Changes to an antibody Fv against a Mycobacteriales reductase C-terminal domain-containing protein

Target sequence: MPWFWSNQGDLRIQIVGVSDGHDDLVVRRSEDRITVLYYRDGVLIAADTVDNPRDHNAAKRALANGQTIDREAAADIEVPLKSLVRPV

Starting heavy chain (HC) and light chain (LC), each numbered sequentially: VH: EVKLVESGGGLVQPGGSRKLSCAASGFTIDIYMMAWVRQAPGKGPEWVAFIFPGINRKYYADTVTGRFTISRENAKNTLYLEMSSLRSEDTAMYYCARGLGPFLFRGVLGYWGQGTSVTVSS VL: DVVMTQTPLSLPVSLGDQASISCRSSQSLLLSNGITNLHWYLQKPGQSPKLLIYKVSNRASGVPDRFSGSGSGTDFTLKISRVEAEDLGVYFCSQSSFLPGTFGGGTKLEIK

Backbone model:
């Protein structure tokens, strides 16, 4: 688990995939949480999160299974990313 | 084009206060992790403070904690550093910086302003 | 904090020489995802630092191929195959694998 800076107070920063080569991104944010999803040609290639293990795990699982997360619906932070996992 | 322009530096006496500004253009400031980095004469850069993109989380170097406040004003696309109780060791060029992506730590400080000089002297 | 140590502090060269600058970290910069966040900057006189190399060996946009970076773990090297006048200045290594990000003290590349 890429757990940078977990020892810098209570921040949990989690990173999956390689964002190099992205042509689009989605930012999901609330008061103390943020998720950045990176896309290339409409397909998820990476995700960065602060204090959002649900989003991180959804992205991690989608990437591990060769799947994606619906780019348009992901902009709505009220929709769980797990529910947006799609075949490529 | 990404552009960062710092202002507000100058000469100040020990114990004084200053507010630095960084006017950003070419991107929306609240979706990027933004930082202040300083460089004392003849020394390497030292990060001072950063603010997380889209959330109200901030981090300060131990050397400035309790004396400096980082903030942003999204309507003006501007980053600030309020400095109080200034000491001679705070003398430095202060740079506003942004990474290549939303998080500095996934990438690197790809964009730096020209800097604004703060000199703390009697 | 991760301490970044550069050697030499000053590197006098003739134009056309090869130059090599060393950077050591007080702990490994290799993360569990296989990424090493070690970067190099060049600061010319009177200017702000400019990104040169990121993640050990990737050249930033516009950086000539005479610049190369290498290394792993705690030991890293920046190499310039043929020094040109525009390459003179102070080189800094930096790590962003751990908070706070830290910089080396610099290596001044200057004419003999």
């Amino acid at each position: 688990m890429p757990w940078f800076w977990s020892n810098q107070g209570d921040l949990r920063i989690q990173i999956v995939g390689v964002s190099d080569g992205h042509d689009d991104l989605v930012v999901r944010r609330s008061e103390d949480r943020i998720t950045v999803l990176y896309y290339r040609d409409g397909v998820l290639i990476a995700a960065d999160t602060v204090d959002n293990p649900r989003d991180h795990n959804a992205a991690k699982r989608a990437l591990a299974n060769g799947q994606t997360i619906d780019r348009e619906a992901a902009a709505d932070i009220e929709v769980p990313l797990k529910s947006l996992v799609r075949p490529v | 084009e990404v552009k960062l322009v710092e202002s507000g530096g100058g000469l100040v006496q020990p114990g004084g206060s200053r507010k630095l500004s960084c006017a950003a253009s070419g991107f929306t400031i609240d979706i990027y992790m933004m930082a202040w980095v300083r460089q004392a004469p003849g020394k390497g850069p030292e990060w001072v403070a950063f603010i997380f993109p889209g959330i109200n989380r901030k981090y300060y170097a131990d050397t400035v904690t309790g004396r400096f406040t980082i903030s942003r004003e999204n309507a003006k696309n501007t980053l600030y550093l309020e400095m109080s109780s200034l000491r001679s060791e705070d003398t430095a060029m202060y740079y506003c910086a942004r990474g290549l992506g939303p998080f500095l730590f996934r990438g690197v400080l790809g964009y730096w302003g020209q800097g604004t000089s703060v000199t703390v002297s009697s | 904090d991760v301490v970044m140590t550069q050697t030499p502090l000053s590197l006098p060269v003739s134009l056309g020489d090869q130059a090599s600058i060393s950077c050591r970290s007080s702990q490994s910069l290799l993360l569990s995802n296989g990424i090493t966040n070690l970067h190099w900057y060049l600061q010319k006189p009177g200017q702000s630092p400019k990104l040169l190399i990121y993640k050990v060996s990737n050249r930033a946009s516009g950086v000539p191929d005479r610049f190369s970076g290498s290394g792993s773990g705690t030991d890293f090297t920046l190499k310039i195959s043929r020094v040109e006048a525009e390459d003179l200045g102070v080189y800094f290594c930096s790590q962003s694998s751990f908070l706070p990000g830290t910089f080396g003290g610099g290596t001044k590349l200057e004419i003999k």

All structures and effects described here are predictions from modelling, and none has been checked by experiment.

Candidate 1 makes the changes HC F52K/LC P100V in the starting design, our initial reference, and the predicted effect is negative. HC F52, in CDR-H2, rests against target L11, I13 and V50, while LC P100 in CDR-L3 has no stable contact. The candidate cannot be placed on the target with confidence. A charged lysine probably suits that hydrophobic patch poorly, though losing the proline could also disturb CDR-L3.

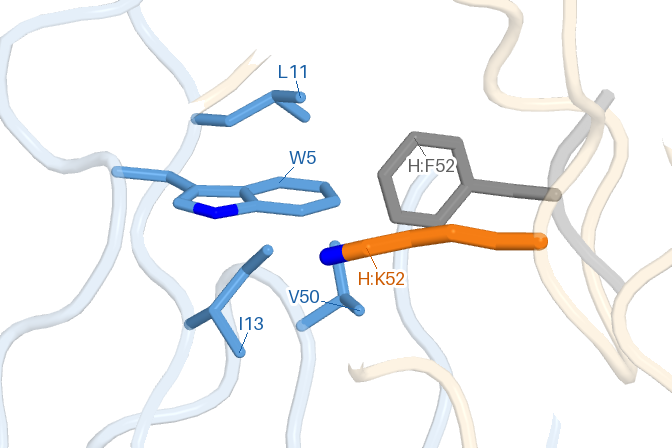
HC F52K overlaid on the reference pose near target L11, I13 and V50, with the old side chain in gray, the new one in orange and target residues in blue. Here and below, any dashes link polar atoms that lie close in one sampled model; the discussion ignores those that don't recur across predictions.

Candidate 2, HC F52D/N56R, is expected to reduce affinity. HC N56 makes no lasting contact in the reference, and again no reliable binding mode emerges. Either charge at HC 52 now accompanies a loss, which suggests that the patch needs a nonpolar partner, although neither substitution is tested alone.

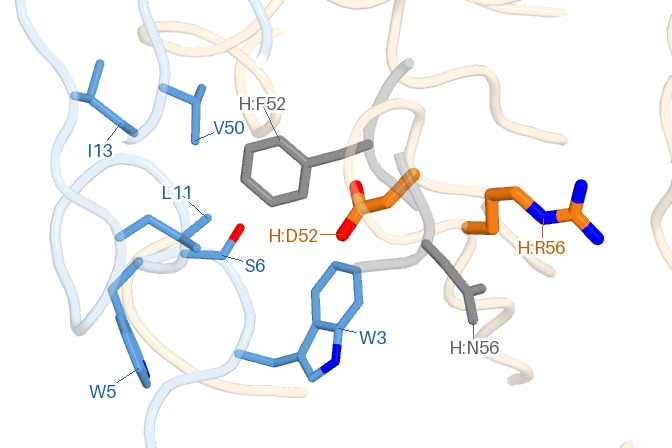
HC F52D/N56R with target residues including L11, I13 and V50.

Candidate 3 carries HC I55A/LC L99Q and is predicted to be tolerated, with no clear gain. The alanine gives up the contact of HC I55 with target D32. In CDR-L3, LC L99 only grazes target W5 and Q8, whereas the glutamine lies against F4. These contacts may matter little in this pose, or may offset each other. The reference stays.

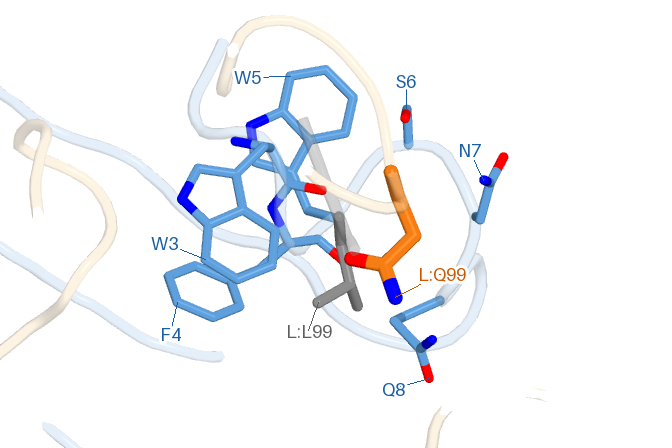
LC L99Q beside target F4, W5 and Q8.

For candidate 4, the single change HC R106F in CDR-H3, the predicted effect is positive. The arginine lies against target I15 and forms a salt bridge with D48, yet the phenylalanine holds no steady contact. Instead, the binder shifts. HC F103 leaves target D48 and V50, gaining contact with V27 and a backbone hydrogen bond to Y38, and HC F105 reaches target I34. Removing the arginine seems to let the loop settle more favorably on the hydrophobic face of the target's strands. This candidate becomes the reference.

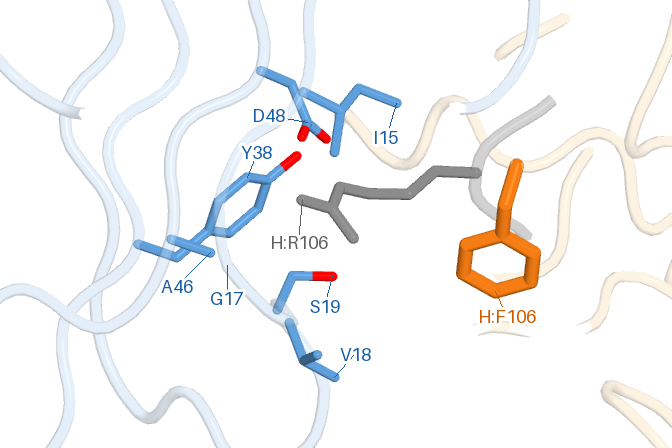
HC R106F with target I15, Y38 and D48.

Candidate 5, LC I35F/S96Y, is predicted to be damaging. LC I35 in CDR-L1 sits against target V18, but the phenylalanine meets F4 in a different binding pose. The tyrosine, replacing a CDR-L3 serine with no stable contact, only brushes target Q8. The added bulk may be hard to fit into the reference arrangement, though either ring could be responsible.

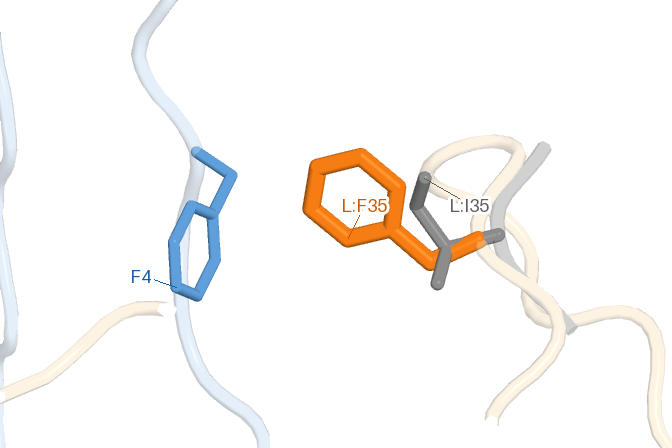
LC I35F near target F4, with the reference binder overlaid on the new pose.

With HC I55N/LC L31I, candidate 6 is expected to reduce affinity sharply. In the current pose HC I55 is well engaged, lying across target D32, R33, I34 and V50, and LC L31 in CDR-L1 contacts target P2. The model finds no dependable pose for the candidate. A polar asparagine would plausibly cover I34 and V50 poorly, but the branching of the new LC isoleucine could also alter its loop.

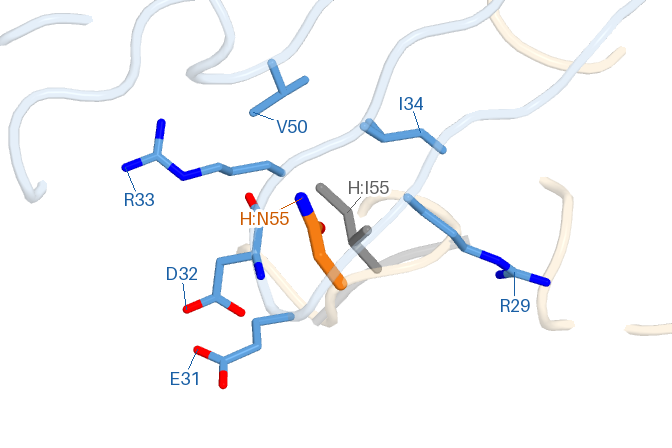
HC I55N overlaid on the reference pose beside target D32, R33, I34 and V50.

Candidate 7 combines HC I31D/LC I35T and is predicted to be advantageous. Neither residue at HC 31, in CDR-H1, contacts the target steadily, and the LC threonine keeps the isoleucine's contact with target V18. The contacts therefore do not explain the gain. Both changes reduce hydrophobic surface, which may help where side chains meet solvent. The pair is carried into the new reference.

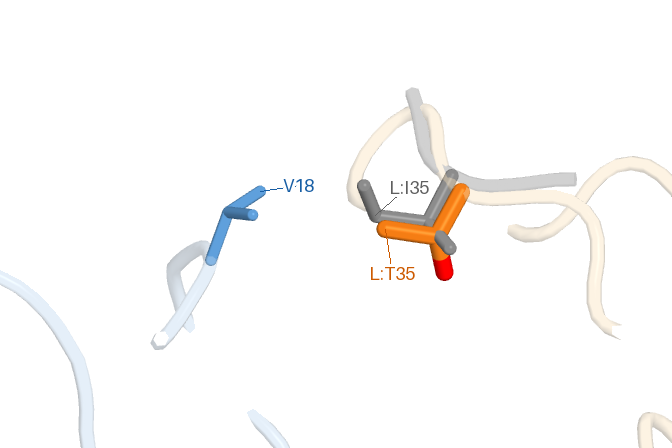
LC I35T next to target V18.

Candidate 8, HC F105L/LC A60F, is expected to leave affinity about the same. HC F105 covers target I34, V36, D48 and V50, while the smaller leucine retains only V36 and D48. The backbone hydrogen bond from HC G54 to target R29 also disappears, and LC 60 in CDR-L2 has no stable contact before or after. Leucine appears to supply enough nonpolar surface here, but the pair is not adopted.

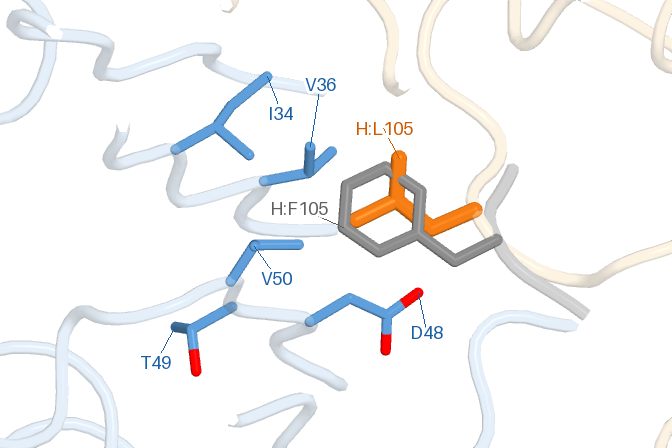
HC F105L with target I34, V36, D48, T49 and V50.

In candidate 9, HC F105Y/LC L31I, the predicted effect is strongly negative. The tyrosine leaves the patch occupied by HC F105 and only skims target D20. HC F106 picks up target I13, but the bond between HC G54 and target R29 is lost. Burying a hydroxyl among I34, V36 and V50 may be costly. LC 31 has no steady contact with either side chain here, yet LC L31I is also present in candidate 6, so it cannot be cleared of blame.

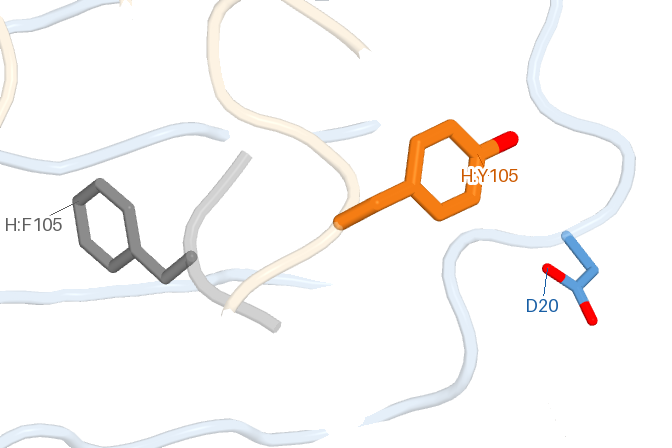
HC F105Y near target D20, with the reference binder overlaid on the new pose.

Candidate 10 introduces HC F105K/LC L99Y, a pair predicted to be severely damaging. It yields no trustworthy pose, so new contacts cannot be assigned. Lysine could in principle pair with target D48, but it would also bring charge to the hydrophobic surface beneath HC F105. The tyrosine, replacing a leucine at the fringe of target L11 and I13, may contribute as well.

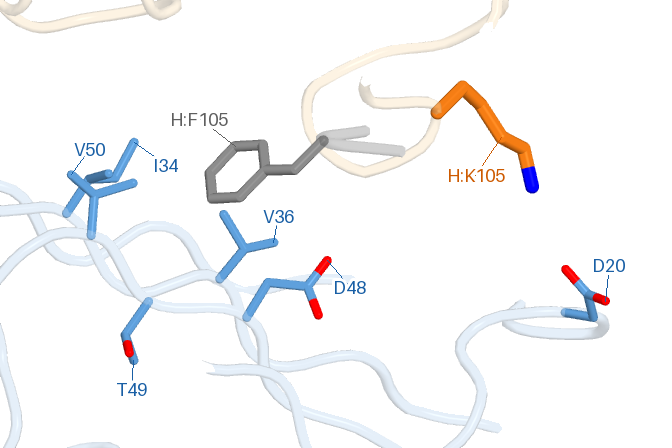
HC F105K overlaid on the reference pose near target I34, V36, D48 and V50.

Candidate 11, HC F103N/F105R, is expected to reduce affinity greatly. The asparagine touches target Y38 but loses the contacts of HC F103 with V27, I34 and V36, along with the backbone hydrogen bond. The arginine lies against target I15, forms a salt bridge with D48 and hydrogen-bonds to the G17 backbone. As the pose shifts, HC L104 moves from target Y38 onto I34, V36 and D48. The new polar bonds and the relocated leucine apparently cannot make up for both hydrophobic rings.

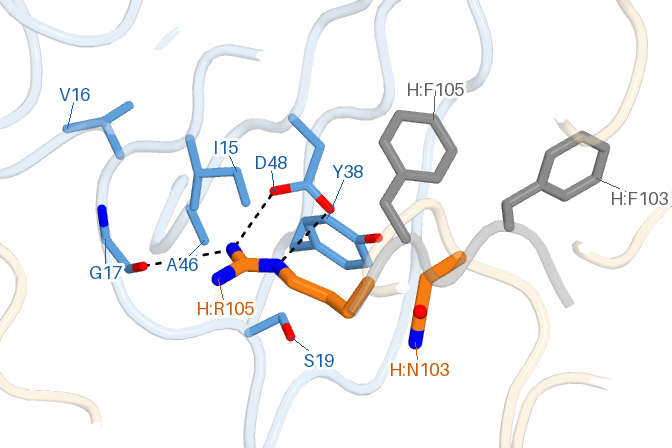
HC F103N/F105R with target I15, G17, Y38 and D48.

Candidate 12 has HC G101Q/F105L, both in CDR-H3, and is expected to enhance affinity. Where the glycine has no stable contact, the glutamine lightly touches target S19, H22 and Y38. The leucine keeps target I34, V36 and D48 and exchanges V50 for T49, while HC L104 loses contact with target Y38. Since HC F105L brings no gain in candidate 8, the glutamine may help, perhaps by restricting the loop's flexibility, but it is never tested alone. Both changes enter the reference.

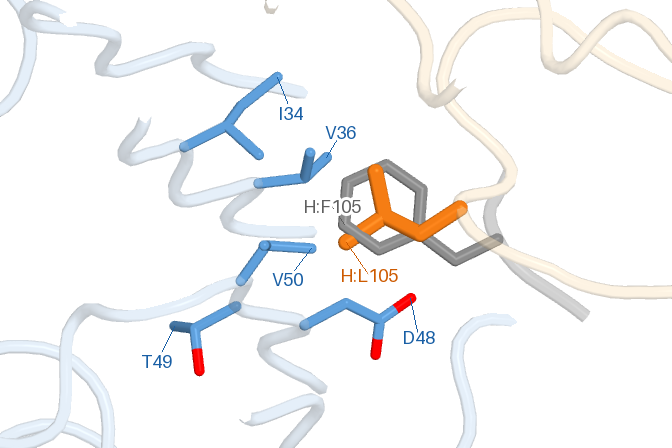
HC F105L among target I34, V36, D48, T49 and V50.

The predicted effect of candidate 13, LC K55P/F98R, is negative. LC K55 in CDR-L2 forms a salt bridge with target D20, which proline cannot make, and neither residue at LC 98 in CDR-L3 holds a contact. The missing charge pair is the simplest explanation, although proline may also strain the loop.

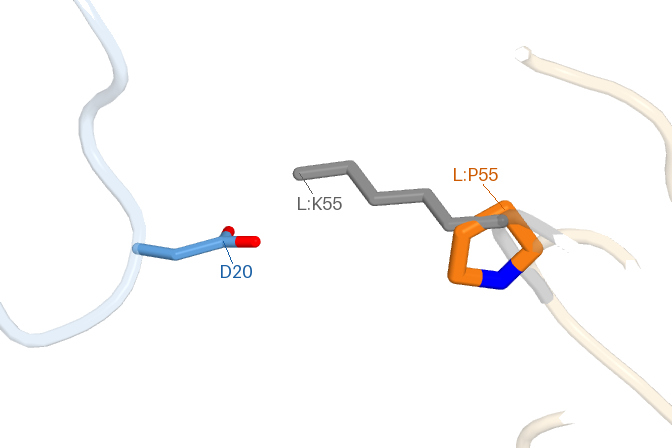
LC K55P beside target D20.

Candidate 14 contains only HC I55F and is predicted to be damaging. The phenylalanine keeps the isoleucine's contacts with target D32, R33, I34 and V50 and adds E31, so lost contacts do not account for the result. The compact, branched isoleucine may simply fit better than a flat ring that extends toward the acidic loop.

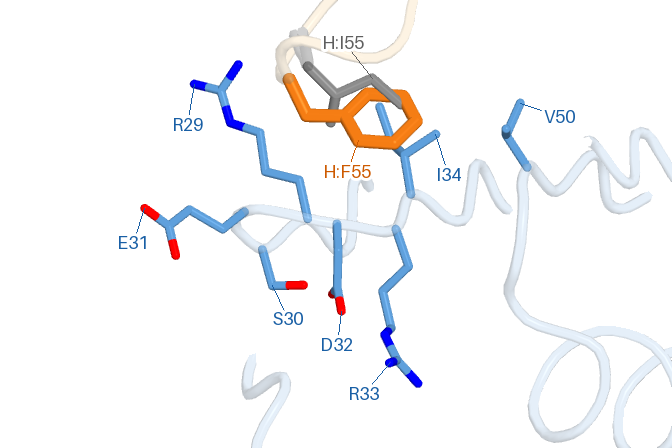
HC I55F with target E31, D32, R33, I34 and V50.

Candidate 15, HC R57K/LC F98Y, is predicted to be tolerated, without improving on the reference. In CDR-H2, the lysine preserves the arginine's salt bridge with target D51 and leans on L11 in place of D32. The tyrosine adds only a glancing contact with target F4. Either basic side chain seems adequate at HC 57, and the reference is kept.

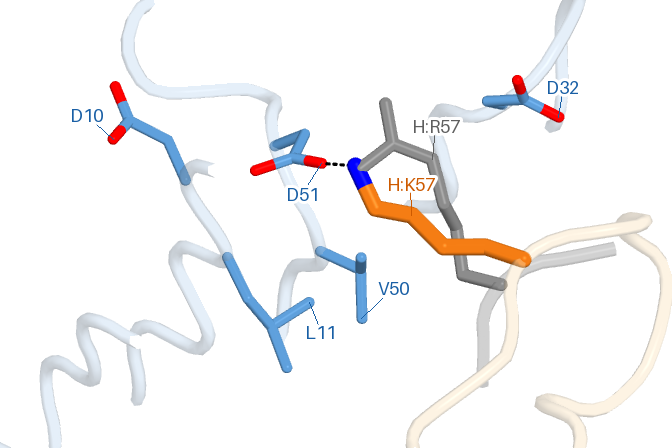
HC R57K near target L11, D32 and D51.

Candidate 16, HC R57Q/K58D, is expected to reduce affinity. The glutamine hydrogen-bonds to target D51 and the D32 backbone, but the salt bridge is gone. The aspartate loses the faint contacts of HC K58 with target Q8 and L11. Together the changes remove positive charge and add negative charge near an acidic region, which probably outweighs the new hydrogen bonds.

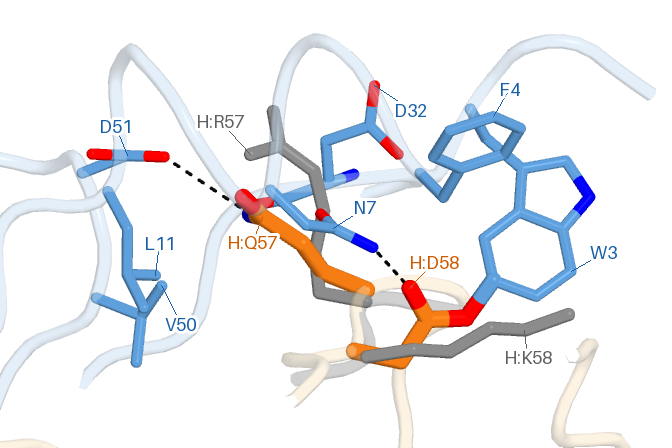
HC R57Q/K58D with target L11, D32 and D51.

The best design overall is candidate 12, which accumulates HC I31D/G101Q/F105L/R106F and LC I35T. It has a confidently modelled interface and is predicted to be far better than the start.

Final sequences: VH: EVKLVESGGGLVQPGGSRKLSCAASGFTIDDYMMAWVRQAPGKGPEWVAFIFPGINRKYYADTVTGRFTISRENAKNTLYLEMSSLRSEDTAMYYCARGLQPFLLFGVLGYWGQGTSVTVSS VL: DVVMTQTPLSLPVSLGDQASISCRSSQSLLLSNGTTNLHWYLQKPGQSPKLLIYKVSNRASGVPDRFSGSGSGTDFTLKISRVEAEDLGVYFCSQSSFLPGTFGGGTKLEIK

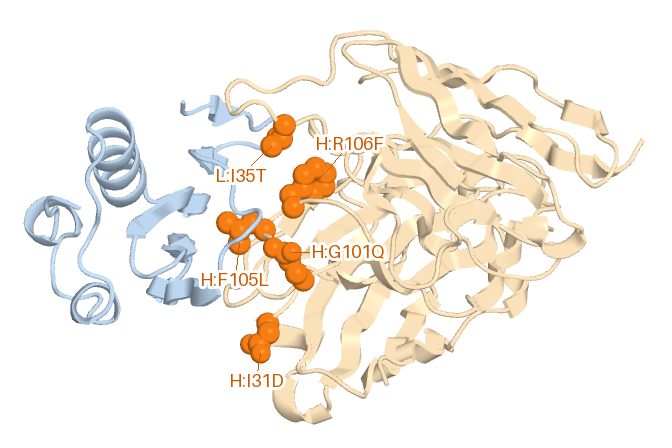
The final complex, with the target in pale blue, the binder in pale orange and side chains that differ from the start as orange spheres.

For this target, the predictions favor hydrophobic coverage of the strand surface by the heavy chain. HC F103 lies over target V27, R29, I34 and V36, with a backbone hydrogen bond to Y38. Leucine or phenylalanine at HC 105 covers target I34 and V36. HC F52 meets target L11, I13 and V50, and isoleucine is preferred to phenylalanine at HC 55, beside target I34 and V50.

Around this core, the predictions favor complementary charges: arginine or lysine at HC 57 for target D51, LC K55 for target D20, and HC D30, present throughout, for target R29. Backbone hydrogen bonds from HC G54 to target R29 and HC Y60 to target Q8 add support. CDR-L1 reaches target M1, G17 and V18, and a small threonine suffices at LC 35.

The models argue against polar or charged side chains at HC 52, 103 and 105, asparagine at HC 55, and aromatic bulk at LC 35 and 96, though this evidence comes from paired changes. They also give no reason to pursue a salt bridge with target D48, since the arginines that form one, at HC 105 or 106, both belong to designs predicted to do worse than their counterparts with phenylalanine.